# Substitutions in a nanobody against the copper sensor CsoR

An arginine stands out from the helical face of CsoR, the bacterial copper-sensing repressor targeted here, with histidines, a serine and a patch of alanines nearby. The binder was a 113-residue nanobody. All structures and outcomes below are unverified predictions from a structural model.

Target sequence: MDDKTQMDAVHRLKSISGHINGIVRMLEEDRYCIDVIKQIQAAQTALSRVSESILDAHLRTCVTTAIQHDDQHERERVLGDVVEVFRYSNK

Starting nanobody: EVQLVESGGGVVQPGGSLRLSCVASRIIISLHDMAWYRQTPGNQRDWLATIDNDGKTEYADSVKGRFTVSRDNAKNTVYLQMNSLRPEDTALYYCRDLLFGYWGQGTLVTVSS

Predicted starting complex, target first:
Amino acid sequence: MDDKTQMDAVHRLKSISGHINGIVRMLEEDRYCIDVIKQIQAAQTALSRVSESILDAHLRTCVTTAIQHDDQHERERVLGDVVEVFRYSNK
Amino acid sequence: EVQLVESGGGVVQPGGSLRLSCVASRIIISLHDMAWYRQTPGNQRDWLATIDNDGKTEYADSVKGRFTVSRDNAKNTVYLQMNSLRPEDTALYYCRDLLFGYWGQGTLVTVSS
């Protein structure tokens, strides 16, 4: 993974961690439960978007490699990785 | 639709100052970490500064001591105060919501004699 994609993912995950701490404070303040649940759902969405960004960067690298090398074993490995990611997303 | 709208860009002489604003609409950013980036033609966007939801800040070495990020949650707005501007600061400046990954449209800053 290139340095800029890694740095971006780190920044996003740190932001999600801070958001979760904010949700903890909402519960400690006895905030309305629907508002807390909405913020939990926002954190879930944010995590999914980071996962998508990491996968997108990985696939762009793999597509470039597959075109340059025309390697059937590498293509099958990359396809297997993508299928595995979709299977985890659907659990 | 969610929008982040930057403003305050313009032309300034070296050593000058500018203050950028980023107003969020259709999203409340008070619990979100927010950041500023910049981009020169042909390059990826470079991270400059982050302000977390508690107001704690972090800066890239290239701007530390010259740029200050701040927020006003009552106005749903983030600011970037840029001092001691240099020609290499010429770029398109973007605001970003780090929780969801939204980007603004960008505001152009040109530093030239």

That arginine is target Arg12. Numbering runs sequentially along each chain, without an antibody scheme. Each mutant was compared with the parent sequence, meaning the best design up to that point.

## p.Arg96His and p.Gly101Arg

This CDR3 mutant was predicted to bind far less tightly than the parent sequence, and had no reliable pose. Binder Arg96 had formed a salt bridge with target Asp8, while binder Gly101 grazed target Arg12. Losing the bridge or adding positive charge near Arg12 could each have hurt.

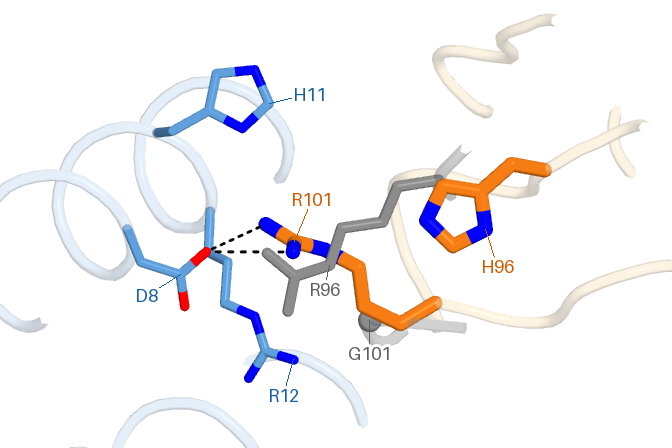
p.Arg96His and p.Gly101Arg near target Asp8, His11 and Arg12, with old side chains gray, new ones orange and target residues blue. The close-ups each come from a single predicted structure, whose polar contacts are dashed; only those that persist from model to model count as bonds in the text.

## p.Leu99Ile

Consider p.Leu99Ile in CDR3, which worsened predicted binding. The leucine had rested against target Ile16, His19 and Ala46, with a backbone hydrogen bond to Ser15. Isoleucine lost the Ala46 contact and that bond, although binder Asp33 gained a bond to Ser15. Branching closer to the backbone probably shortened its reach.

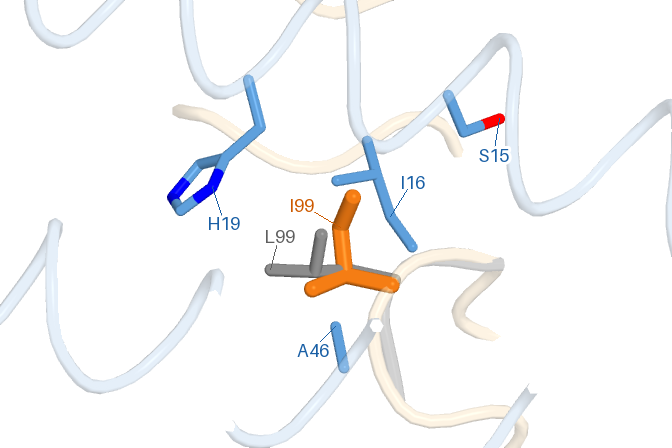
p.Leu99Ile with target Ser15, Ile16, His19 and Ala46.

## p.Phe100Tyr and p.Gly101Trp

It would seem that these CDR3 substitutions left predicted affinity about where it was. Binder Tyr100 kept the phenylalanine's contacts with target Ala42, Thr45 and Ala46, but not with Arg12 or Arg49. Binder Trp101 lay against target Asp8, His11 and Arg12, while the salt bridge from binder Arg96 disappeared. Gains and losses may have cancelled, and the parent sequence stayed.

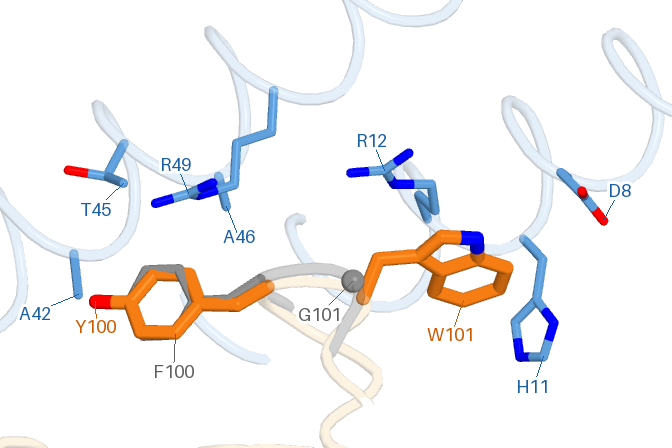
p.Phe100Tyr and p.Gly101Trp with target Asp8, Arg12, Ala46 and Arg49.

## p.Leu98Tyr and p.Leu99Arg

Binding-wise, this mutant was predicted to be severely impaired, with no dependable placement. Binder Leu98 had covered target His11, and binder Leu99 had occupied the largely nonpolar patch around target Ile16. Burying a charge there would be costly, though the bulkier tyrosine may also have contributed.

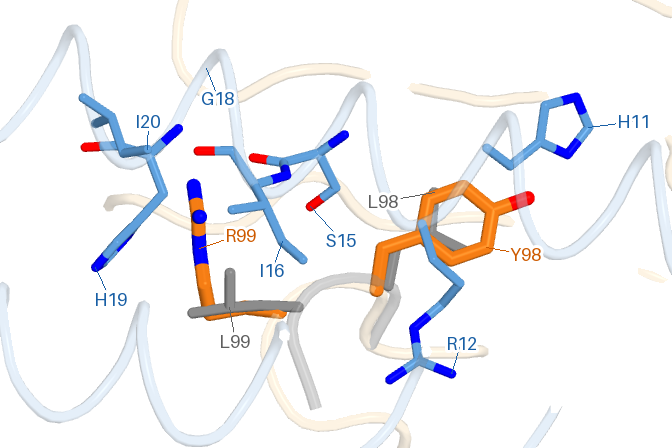
p.Leu98Tyr and p.Leu99Arg laid onto the parent pose, near target His11, Ile16 and His19.

## p.His32Asn

Introducing p.His32Asn in CDR1 brought a decline in predicted binding, and the pose became uncertain. The histidine had only brushed target His19, so the contacts did not explain this.

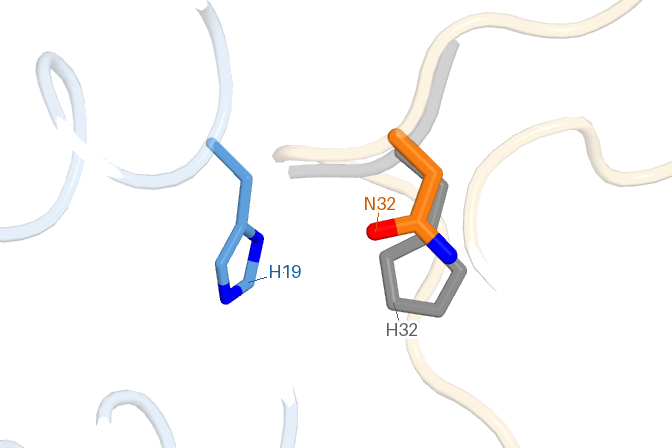
p.His32Asn beside target His19.

## p.His32Gly, p.Arg96Leu, p.Leu98Ser and p.Gly101Glu

This mutant was modelled as binding far less tightly, without a trustworthy pose. It removed the side chains that paired with target Asp8 and covered target His11, and glycine may have loosened CDR1. No single substitution could be blamed.

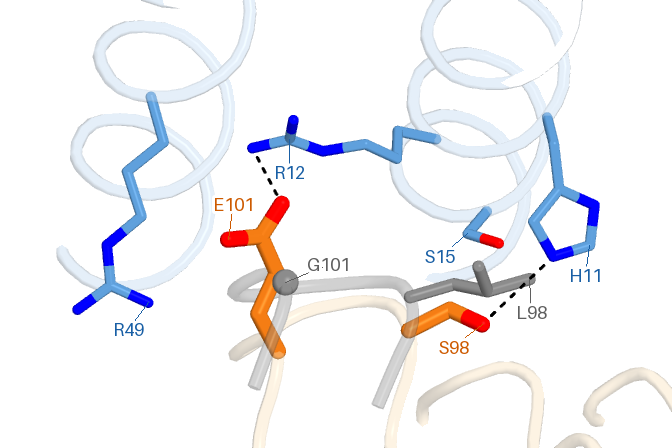
p.Leu98Ser and p.Gly101Glu near target His11, Arg12, Ser15 and Arg49.

## p.Asp54Ser, p.Lys56Asn, p.Leu99Phe and p.Phe100Tyr

Taken together, these substitutions improved predicted binding, and the mutant became the parent sequence. Binder Phe99 kept the leucine's contacts and also reached target Ala42 and Ala43. Small alanine side chains leave room for a ring to lie against a helix. Binder Tyr100 sat on target Thr45 and Ala46, with backbone hydrogen bonds to Arg12 and now Arg49.

In CDR2, Ser54 gave up the salt bridge to target Arg25, and position 56 made no lasting contact before or after. Fuller packing at position 99 was a plausible source of the gain, but it was not tested alone.

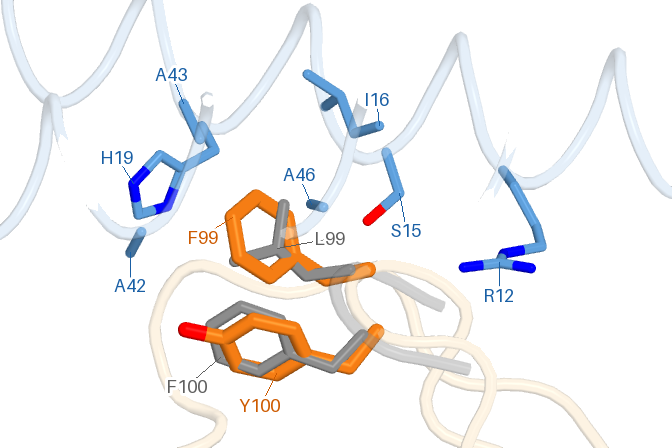
p.Leu99Phe and p.Phe100Tyr with target Ile16, His19, Ala42, Ala43 and Ala46.

## p.His32Met and p.Tyr100Arg

This pair appeared to leave predicted affinity much lower, and no convincing pose emerged. Arginine at binder position 100 put positive charge where the tyrosine had bonded to target Arg12 and Arg49, so repulsion was plausible. Replacing binder His32 had already been unfavorable on its own.

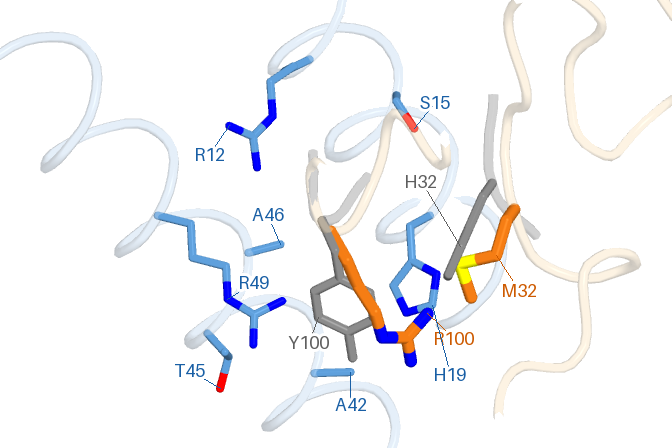
p.His32Met and p.Tyr100Arg with target Arg12, His19 and Arg49.

## p.Tyr100Ile

In predicted binding, the p.Tyr100Ile mutant was impaired. Isoleucine touched target Ala42 and Thr45 but lost the backbone hydrogen bonds to both arginines. The pose shifted, bringing binder Ile28 against target Asp35, Lys38 and Gln39 and taking binder Asp33 off target Ser15. Nonpolar character alone apparently could not replace the ring.

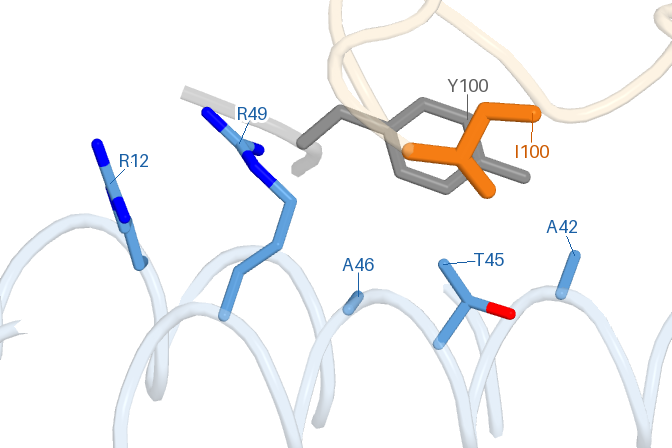
p.Tyr100Ile with target Arg12, Ala42, Thr45 and Arg49.

## p.Leu98Lys

With p.Leu98Lys came a steep decline in predicted binding and no credible pose. The leucine had lain on target His11 and made a backbone hydrogen bond to Arg12. Lysine probably packed less well and brought a like charge close to that arginine.

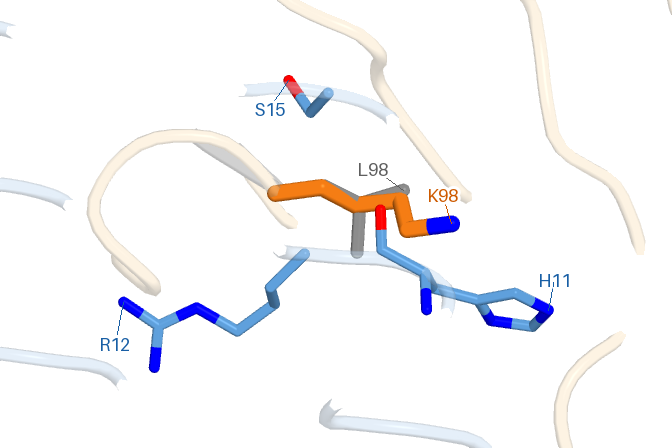
p.Leu98Lys laid onto the parent pose, beside target His11, Arg12 and Ser15.

## p.Tyr100Asp

The p.Tyr100Asp mutant was expected to bind less tightly than the parent sequence. Aspartate kept the backbone hydrogen bond to target Arg12 and formed a salt bridge with Arg49, but lost the packing on Thr45 and Ala46. Complementary charge seemed to be worth less here than an aromatic surface.

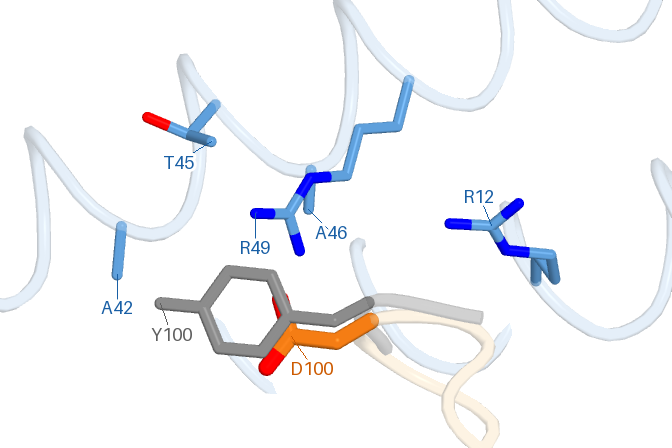
p.Tyr100Asp with target Arg12, Thr45, Ala46 and Arg49.

## p.His32Leu

Next consider p.His32Leu, which worsened computed binding. Leucine made no lasting target contact. Binder Leu31 came off target His19 and binder Asn53 lost its hydrogen bond to target Gly18, despite new hydrogen bonds elsewhere. The histidine may have supported the neighboring loops, which would fit the poor showing of every mutant that replaced it.

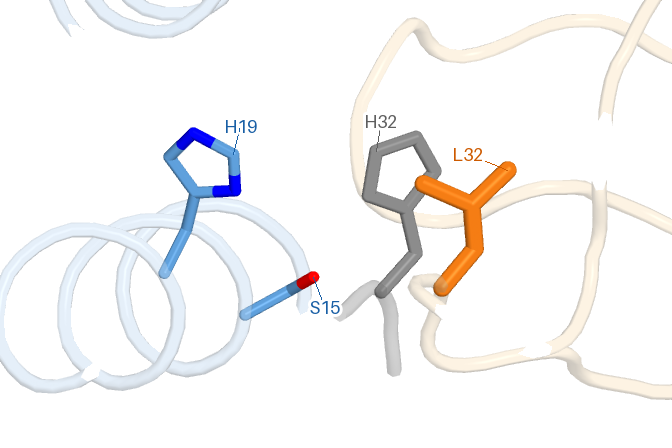
p.His32Leu near target Ser15 and His19.

## p.Asp33Gly

It would seem that p.Asp33Gly in CDR1 left predicted affinity higher, and it was carried forward. The aspartate had pressed against target Ser15. Glycine kept the backbone hydrogen bond to that serine, and binder Asn53 now settled against target Gly18. Removing the side chain may have eased crowding or avoided the cost of partly burying a charge.

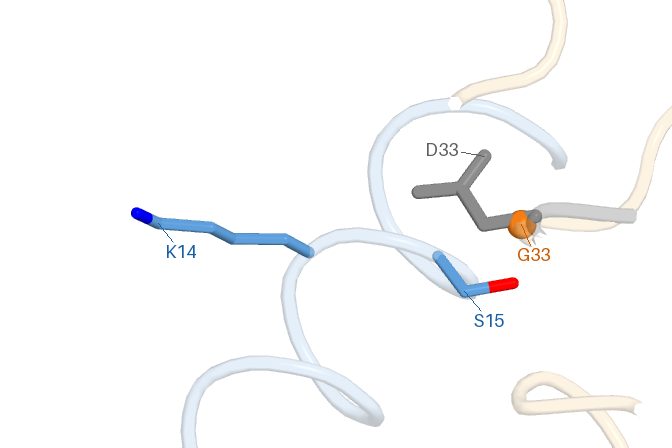
p.Asp33Gly beside target Lys14 and Ser15.

## p.Gly33Arg, p.Asn53Asp, p.Gly101Thr and p.Tyr102Phe

As for predicted binding, this mutant was badly impaired and could not be placed reliably. Binder Arg33 put bulk and charge near target Lys14 and Ser15, and Phe102 lacked the hydroxyl available for hydrogen bonding to target Arg49. Binder Asp53 lacked the amide that could donate a bond to the backbone of target Gly18. Their effects, and that of binder Thr101, could not be separated.

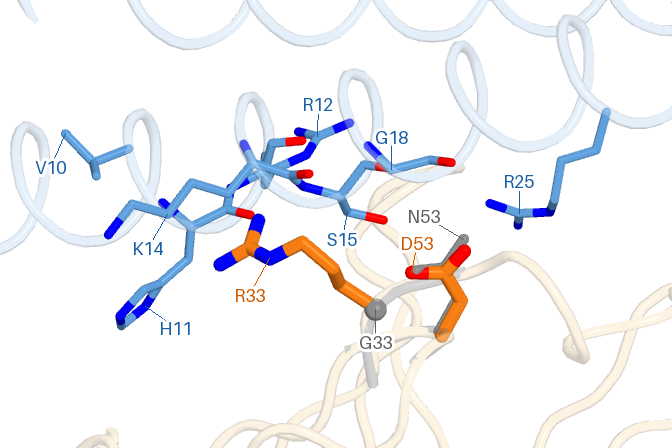
p.Gly33Arg and p.Asn53Asp laid onto the parent pose, near target Lys14, Ser15 and Gly18.

## p.Leu31Tyr, p.Asn53Trp, p.Leu98Val and p.Tyr100Ser

Introducing these four gave a large decline in predicted binding, with no well-defined pose. Large rings replaced the binder residues touching target His19 and Gly18, while smaller side chains replaced those covering target His11 and Thr45. Crowding in one area and lost packing in the other were both possible.

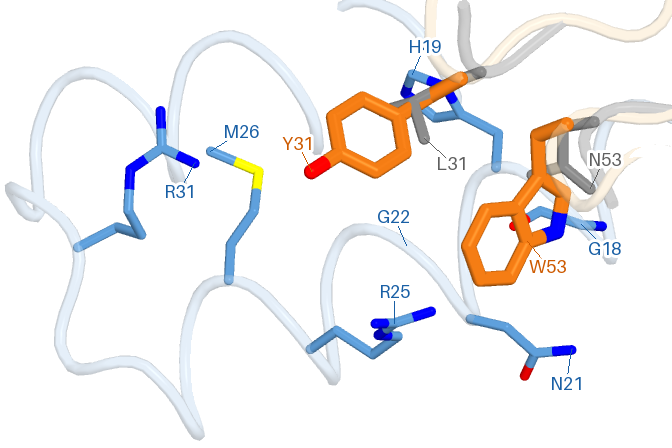
p.Leu31Tyr and p.Asn53Trp near target Gly18, His19, Gly22 and Arg25.

## p.Ser30Ile and p.Thr50Leu

This mutant was predicted to bind more tightly, and both substitutions were kept. In CDR2, Leu50 packed against target His11, which the threonine had only skimmed, while binder Gln44 lost a hydrogen bond to target Lys4. Position 30 in CDR1 had no lasting target contact either way. Better coverage of the histidine ring was the likelier explanation, though it was not isolated.

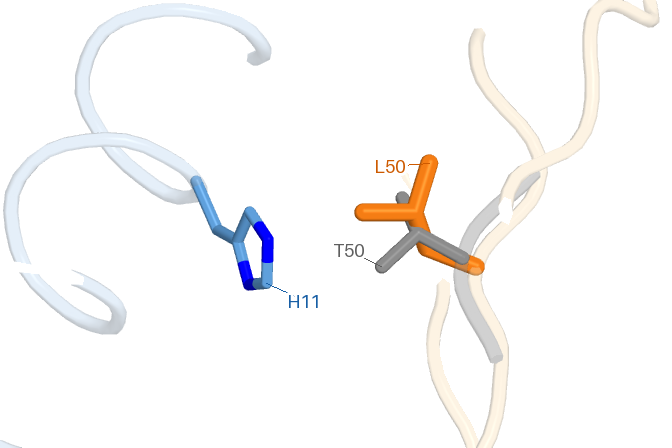
p.Ser30Ile and p.Thr50Leu in part, showing p.Thr50Leu against target His11.

## What CsoR wants from a binder

The best design carried p.Ser30Ile, p.Asp33Gly, p.Thr50Leu, p.Asp54Ser, p.Lys56Asn, p.Leu99Phe and p.Phe100Tyr. It was predicted to bind far better than the starting nanobody, with a confidently modelled interface.

Final sequence: EVQLVESGGGVVQPGGSLRLSCVASRIIIILHGMAWYRQTPGNQRDWLALIDNSGNTEYADSVKGRFTVSRDNAKNTVYLQMNSLRPEDTALYYCRDLFYGYWGQGTLVTVSS

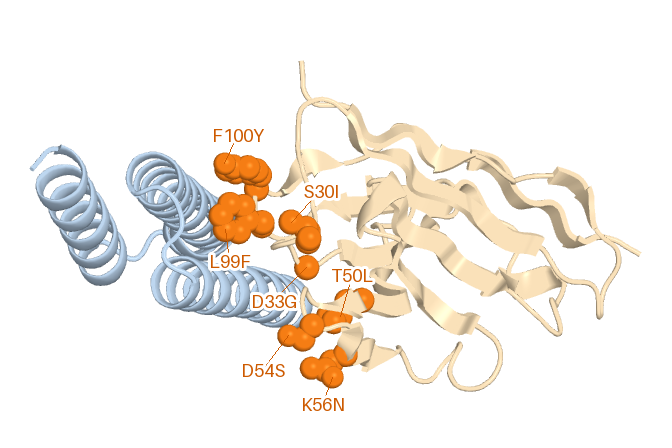
The final complex, with the target pale blue, the binder pale orange and side chains that differ from the start as orange spheres.

The predictions favored a CDR3 with leucine at 98 over target His11 and Arg12, phenylalanine at 99 between target Ile16, His19 and the alanines, and an aromatic ring at 100 by target Thr45. Backbone hydrogen bonds tied this stretch to target Arg12, Ser15 and Arg49.

Around it, the favored design had Trp47 and Leu50 on target His11, Leu31 on target His19, Asn53 at target Gly18, and no side chain at position 33 facing target Ser15. Binder Asp46, Arg96 and Tyr102 supplied polar partners for target Lys4, Asp8 and Arg49, respectively.

The predictions argued against replacing binder His32, putting isoleucine at 99, or trading the ring at 100 for isoleucine or aspartate. Every mutant that added positive charge at binder positions 98 to 101 also fared much worse, although only lysine at 98 was tested alone.